# Substitutions in a minibinder against a cyanobacterial DUF3368 protein

The target is a DUF3368 domain-containing protein from Cyanobacteriota, and the sequence used here may be just one domain of it.

Target sequence: MIIVSDTSPINNLAAINHLHLLHQLYGTVLIPEAVYQELTDPNFPVAGATEVQTFDWIQTRAVSDRTLVEALSNELDIGEAEAIVLAVEIKAEVG

The site is broad and largely hydrophobic, with a strand near the N-terminus and helices on either side. The binder has 68 residues, forming three helices and a short strand.

Starting binder: SRERALQILEEYRSRVSPEDYEDYLENIDDYARGIFPVGPLPYRPDISAGMPPEEMARELEEAIKANQ

The two are predicted to dock like this:
């Protein structure tokens, strides 16, 4: 089973050392590049930074439809926009 | 906002397949949950971005038990 995660579930669960629950429930967790960059920004250290770099069941993927991402990012955070689009793209790919 | 994002999707409708449009619609309608399934999920935990971390963990633990 596969999900795409935005920043908040990763950050929140890592902060209390419960990130493994996502692995147990879903198996593979994908994050878009914008979420990876947000979690690993050295200027703003947050919980989850190490885990997304080291856990093999958290994988980072690029979003192809940059036009839709940019349009949605006018109303949503870039991480949200990328996660929404990535989930649909991966579903079509594995479909 | 959710409503404005849904409006953007409607303007983009002719550029995506009807199946993908429905998937985008569902994901945008519920974007605050922060988890977006790839494919069908029999159970979607009741979590949101503003939820306290301990409550989020409890919801996931309950979902794990429900799926055993």
């Amino acid at each position: 089973m596969i999900i795409v995660s935005d920043t908040s579930p990763i950050n929140n669960l890592a902060a209390i050392n419960h990130l493994h629950l996502l692995h147990q429930l879903y198996g593979t967790v994908l994050i878009p590049e914008a979420v990876y960059q947000e979690l690993t920004d050295p200027n703003f250290p947050v919980a989850g930074a190490t885990e997304v770099q080291t856990f093999d069941w958290i994988q980072t993927r690029a979003v192809s439809d940059r036009t839709l991402v940019e349009a949605l990012s006018n109303e949503l955070d870039i991480g949200e926009a990328e996660a929404i689009v990535l989930a649909v793209e991966i579903k079509a790919e594995v479909g | 906002s959710r409503e404005r994002a849904l409006q953007i999707l409607e303007e983009y409708r002719s550029r995506v397949s009807p199946e993908d449009y429905e998937d985008y619609l569902e994901n945008i309608d519920d974007y605050a949950r922060g988890i977006f399934p790839v494919g069908p999920l029999p159970y979607r935990p009741d979590i949101s971005a503003g939820m306290p971390p301990e409550e989020m963990a409890r919801e996931l633990e309950e979902a794990i038990k429900a799926n055993q």

Every structure and binding effect described here is a prediction, and none has been measured. In each round, a script makes substitutions in the template, the best binder so far, and the result is compared with that template.

## Round 1: Phe36→Lys + Val38→Gly

Binder Phe36 rests on target Ala83 and Ile84, and binder Val38 sits among target Ile2, Ala87, Ile90 and Lys91. Their backbones hydrogen bond to target Val4 and Ile2, respectively.

The pair is predicted to impair binding severely. Both backbone bonds survive, but Lys36 rests only against target Ala87, and Gly38 has no side chain to pack. Strand pairing apparently needs hydrophobic support, though the two effects cannot be separated.

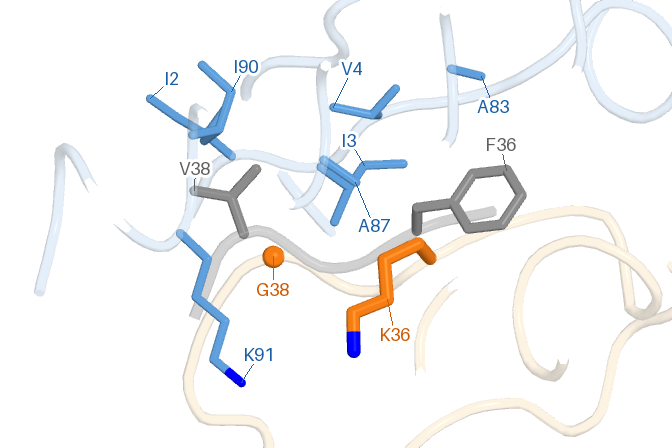
Phe36→Lys and Val38→Gly near target Ile2, Val4, Ala83, Ala87 and Ile90, with old side chains gray, new ones orange and target residues blue. Only one of the repeated predictions is pictured each time, with dashes for its possible hydrogen bonds; only those that persist from model to model count as bonds in the text.

## Round 2: Ala57→Tyr

Ala57, in the binder's third helix, touches target His18. With tyrosine there, the design is far less likely to bind, by the model. No reliable pose emerges, so there are no new contacts to read. The ring may be too large for the space.

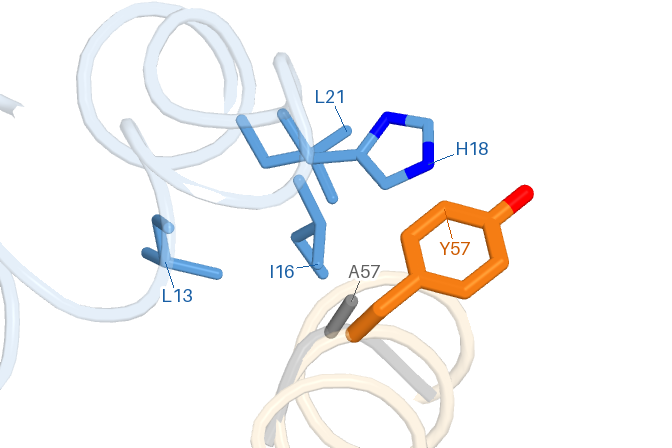
Ala57→Tyr beside target Leu13, Ile16, His18 and Leu21.

## Round 3: Asp20→Asn + Glu61→Leu

Binder Asp20 lies against target Val88, and binder Glu61 against target Leu21. The variant is about level by the score, so the template stays. Both new residues keep the same partners, suggesting that neither contact depends on a negative charge.

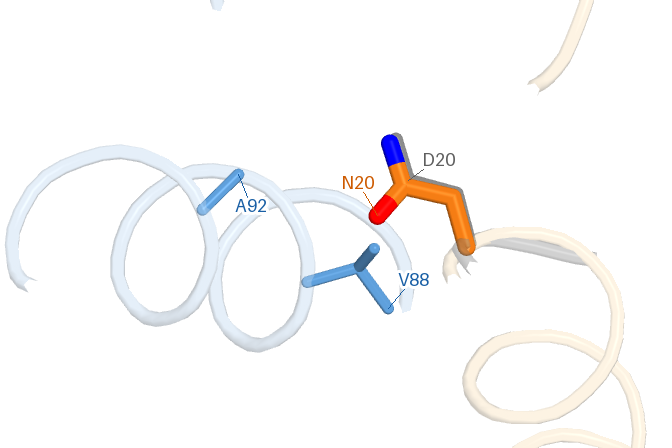
Asp20→Asn near target Val88 and Ala92.

## Round 4: Asp23→Pro

Asp23, in the binder's second helix, touches target Val88 and forms a salt bridge with target Lys91.

Proline is predicted to weaken binding sharply. It touches both residues but cannot form the bridge, and binder Asp20, Tyr24 and Ile28 lose contacts too. Proline lacks the backbone NH that a helix uses for hydrogen bonding, so distortion may compound the lost charge.

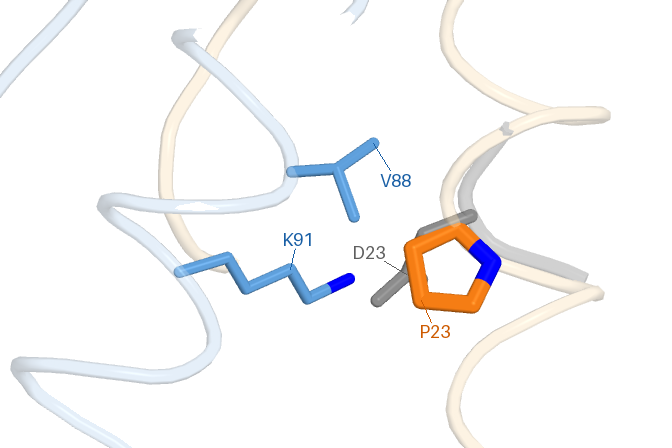
Asp23→Pro beside target Val88 and Lys91.

## Round 5: Tyr24→Ile + Pro45→Leu

Binder Tyr24 spans target Leu68, Val85 and Val88, while Pro45, in a binder loop, only grazes target Leu25 and Tyr26.

This design is far inferior by the score. Ile24 retains only target Val88, and Leu45 meets target Tyr26. Isoleucine's short, branched shape may fill the site poorly, or the loop may miss proline's stiffness.

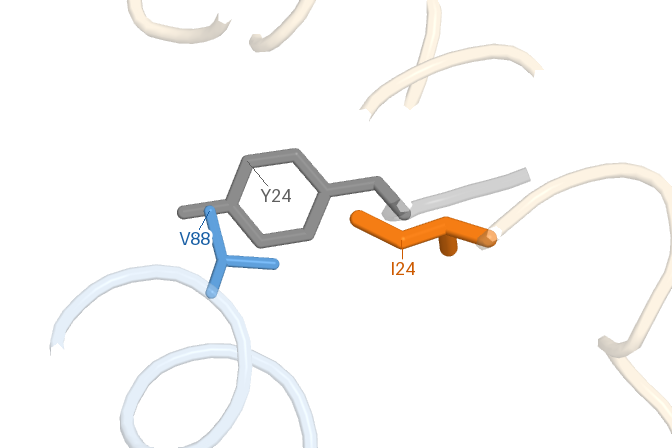
Tyr24→Ile near target Val88, with the old binder superimposed on the new pose.

## Round 6: Ala57→Met + Glu61→Ile

Binder Ala57 contacts target His18, and binder Glu61 contacts target Leu21. Replacing them together makes binding much less likely, by the model.

Met57 reaches target Ile16, His18 and Leu21, and Ile61 stays on Leu21, but binder Glu54 loses target Ile16. Since leucine was tolerated at 61 and tyrosine was not at 57, crowding at 57 is the likelier cause. Extra contacts need not mean a better fit.

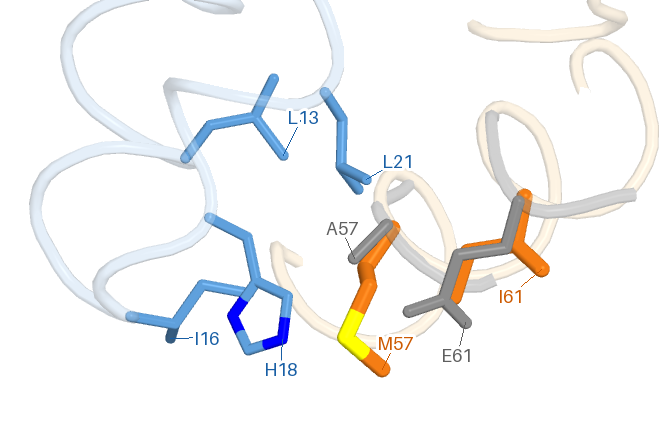
Ala57→Met and Glu61→Ile near target Leu13, Ile16, His18 and Leu21.

## Round 7: Val16→Tyr + Pro37→Glu

Val16, in a binder loop, has no consistent target partner. Pro37, in the binder's strand, just brushes target Ile2, Ile3 and Ala87.

The pair is predicted to improve binding and becomes the template. Tyr16 lies on target Leu68 and hydrogen bonds to target Asp65, a bond that binder Tyr12 gives up. Binder Arg15 gains a salt bridge to Asp65 as well. Glu37 lies along target Met1, Ile3 and Tyr26, hydrogen bonding to the tyrosine. Both new residues combine packing with a polar interaction, so either could account for the gain.

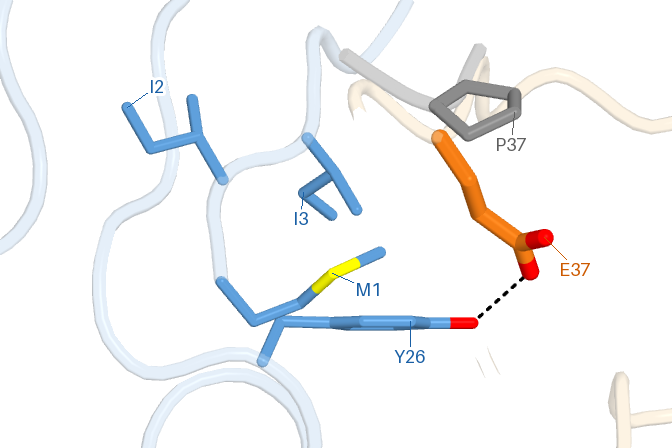
Pro37→Glu beside target Met1, Ile2, Ile3 and Tyr26.

## Round 8: Asp20→Leu + Asp23→Tyr

Both binder aspartates touch target Val88, and Asp23 pairs with target Lys91. The model predicts a large loss of binding.

Leu20 reaches target Val88, Lys91 and Ala92, but Tyr23 merely leans on Lys91, and binder Tyr24 slips off target Leu68 and Val85. As in round 4, the salt bridge disappears, a plausible shared cause, though added bulk may also shift the helix.

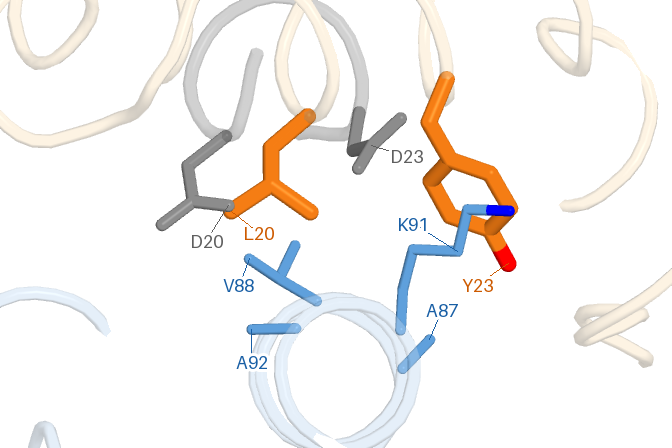
Asp20→Leu and Asp23→Tyr near target Ala87, Val88, Lys91 and Ala92.

## Round 9: Arg15→Lys + Val38→Gly

Binder Arg15 pairs with target Asp65 and touches target Thr67. Binder Val38 nestles among target Ile2, Ala87, Ile90 and Lys91.

By the score, the variant is greatly inferior. Lys15 keeps the salt bridge but loses Thr67, while Gly38 holds only its backbone bond. The missing valine, shared with round 1, is the stronger suspect, although it is never tested alone.

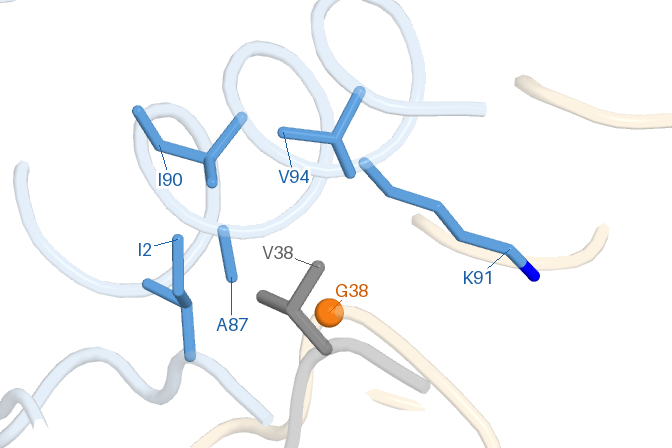
Val38→Gly near target Ile2, Ala87, Ile90, Lys91 and Val94.

## Round 10: Tyr21→Phe

Tyr21, in the binder's second helix, makes no lasting contact with the target. Removing its hydroxyl leaves predicted binding essentially unchanged, and the template keeps tyrosine. Phe21 also stays clear of the target, so the hydroxyl seems dispensable here.

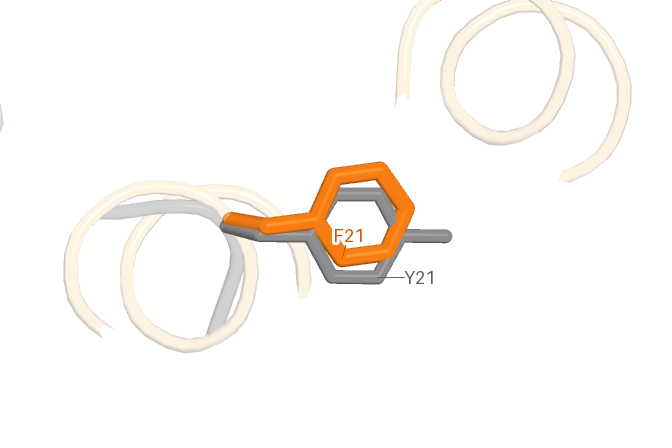
Tyr21→Phe, with no target residue close enough to draw.

## Round 11: Asp29→Asn

Asp29, farther along the same helix, also lacks a regular target partner. The asparagine variant is more likely to bind, by the model, and is carried forward.

Asn29 stays off the target too. Elsewhere, binder Pro45 gains target Tyr26 and binder Ile28 loses target Leu72. These contacts do not explain the gain, though removing a charge might act indirectly.

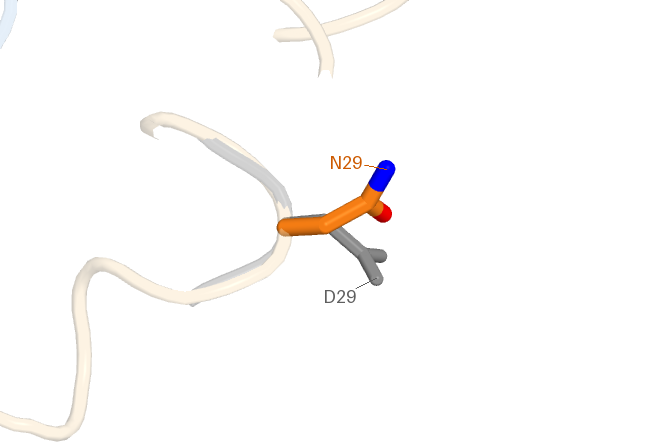
Asp29→Asn, with no target residue within drawing range.

## Round 12: Ile64→Phe

Ile64, in the binder's third helix, meets target Leu21, Gln24 and Leu25. Phenylalanine scores about the same and is not adopted. It keeps Gln24 and Leu25 but loses Leu21, suggesting that this spot accepts more than one hydrophobic shape.

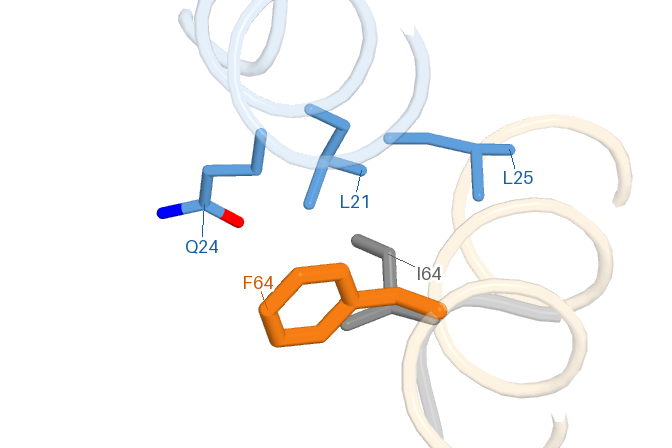
Ile64→Phe beside target Leu21, Gln24 and Leu25.

## Round 13: Tyr12→His + Glu54→Val

Binder Tyr12 lies against target Thr67 and Ala71, and binder Glu54 against target Ile16. Predicted binding hardly moves, and the template stands. Both replacements only skim the target, so the original contacts probably contribute little in this template.

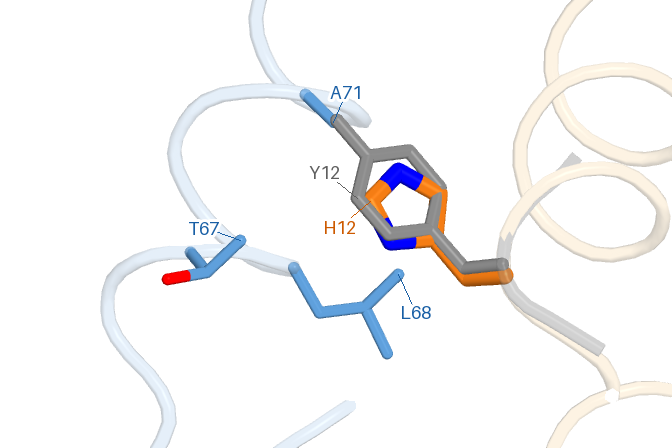
Tyr12→His near target Thr67, Leu68 and Ala71.

## Round 14: Arg33→Tyr + Pro53→Tyr

Binder Arg33 grazes target Pro9 and Tyr26. Pro53, at the start of the binder's third helix, contacts target Asn12 and Ile16.

The two tyrosines are predicted to impair binding greatly. Tyr33 scarcely reaches target Pro9, and Tyr53 trades target Ile16 for Leu13. Binder Asn27, Tyr31 and Val38 all lose contacts, hinting that one or both rings disturb how the binder sits.

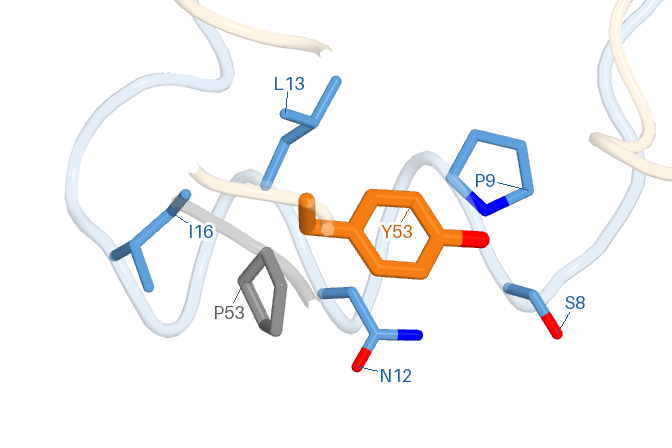
Pro53→Tyr near target Ser8, Pro9, Asn12, Leu13 and Ile16.

## Round 15: Tyr24→Leu

Binder Tyr24 covers target Leu68, Val85 and Val88. With leucine, the design is about as likely to bind, by the model, and the template is retained.

Leu24 keeps all those partners, unlike the isoleucine in round 5. Covering the patch seems to matter more than having an aromatic ring, although that earlier round also changed binder Pro45.

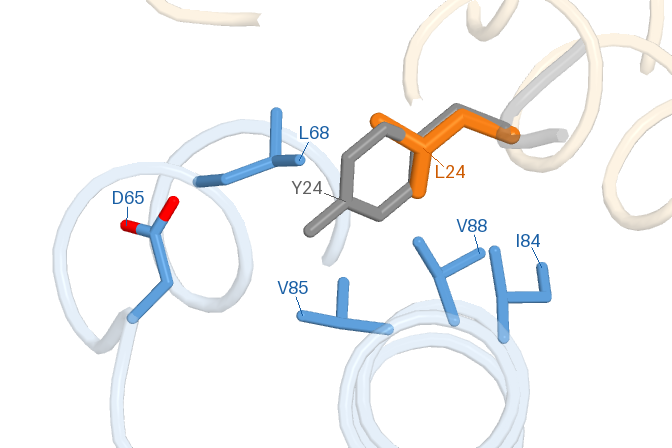
Tyr24→Leu among target Asp65, Leu68, Ile84, Val85 and Val88.

## Round 16: Tyr21→Phe + Asp30→Glu

Neither Tyr21 nor Asp30, both in the binder's second helix, consistently touches the target. The combination is superior by the score and becomes the template.

The new residues also stay off the target, while binder Ile28 regains target Leu72 and binder Pro45 loses target Tyr26. The contacts offer no clear explanation. Phe21 alone was neutral in an earlier template, which points to Glu30 or the combination. Glutamate generally suits helices better than aspartate and may steady this one.

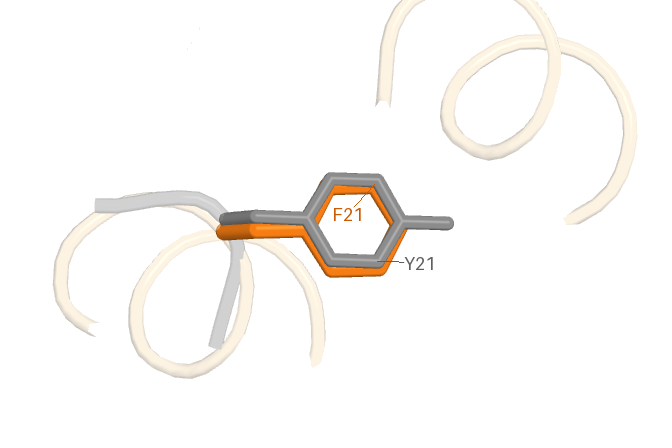
Tyr21→Phe, with no target residue near enough to show.

## Round 17: Glu37→Pro

Binder Glu37 lies along target Met1, Ile3 and Tyr26 and hydrogen bonds to that tyrosine. Restoring the original proline is predicted to impair binding strongly, so glutamate stays.

Pro37 loses the hydrogen bond and makes only glancing contact with target Ile2, Ile3 and Ala87. This isolates one half of round 7 and shows that position 37 matters in the model, probably through glutamate's reach and polar tip. Proline is also an awkward fit for a strand.

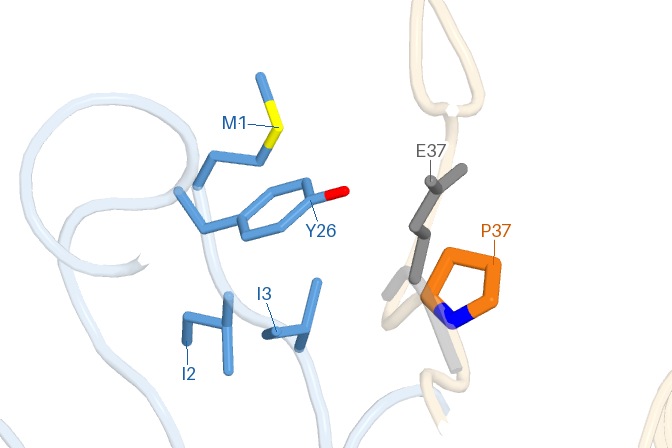
Glu37→Pro beside target Met1, Ile2, Ile3 and Tyr26.

## The final design

The best design overall comes from round 16 and carries Val16→Tyr + Tyr21→Phe + Asp29→Asn + Asp30→Glu + Pro37→Glu. It is far superior to the starting binder by the score, and its interface is predicted with confidence.

Final binder: SRERALQILEEYRSRYSPEDFEDYLENINEYARGIFEVGPLPYRPDISAGMPPEEMARELEEAIKANQ

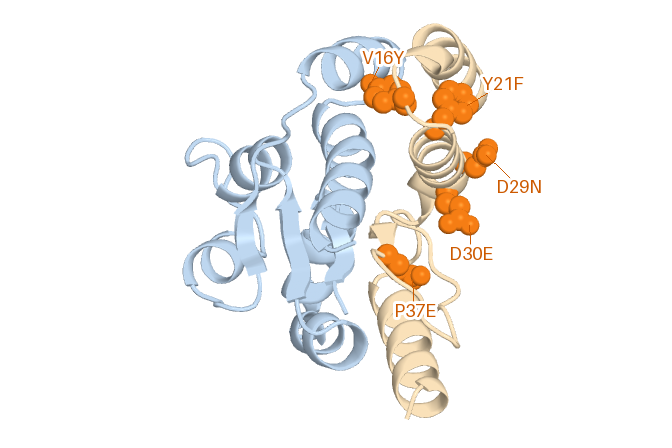
The final complex, with the target pale blue, the binder pale orange and side chains that differ from the start as orange spheres.

## What this target wants from a binder

The predictions favor a binder strand that pairs with target Ile2 and Val4, backed by hydrophobic side chains such as Phe36 and Val38. Between them, binder Glu37 reaching target Tyr26 has the most direct support of any adopted substitution.

On the binder's second helix, they favor Asp23 opposite target Lys91, and tyrosine or leucine at 24 covering target Leu68, Val85 and Val88. Binder Arg15 and Tyr16 supply polar partners for target Asp65, though neither is tested alone. Asn29, and Phe21 with Glu30, are favored without direct contact.

The binder's third helix presents Met56, Leu60 and Ile64 to the hydrophobic patch around target Leu13, Leu21 and Leu25, and appears to need a small residue at 57. Binder positions 12, 54, 61 and 64 tolerate some change.

The predictions argue against proline at binder positions 23 and 37 and bulk at 57. From paired substitutions, and so less certainly, they also disfavor lysine at 36, glycine at 38, tyrosine at 23, isoleucine at 24 with leucine at 45, and tyrosines together at 33 and 53.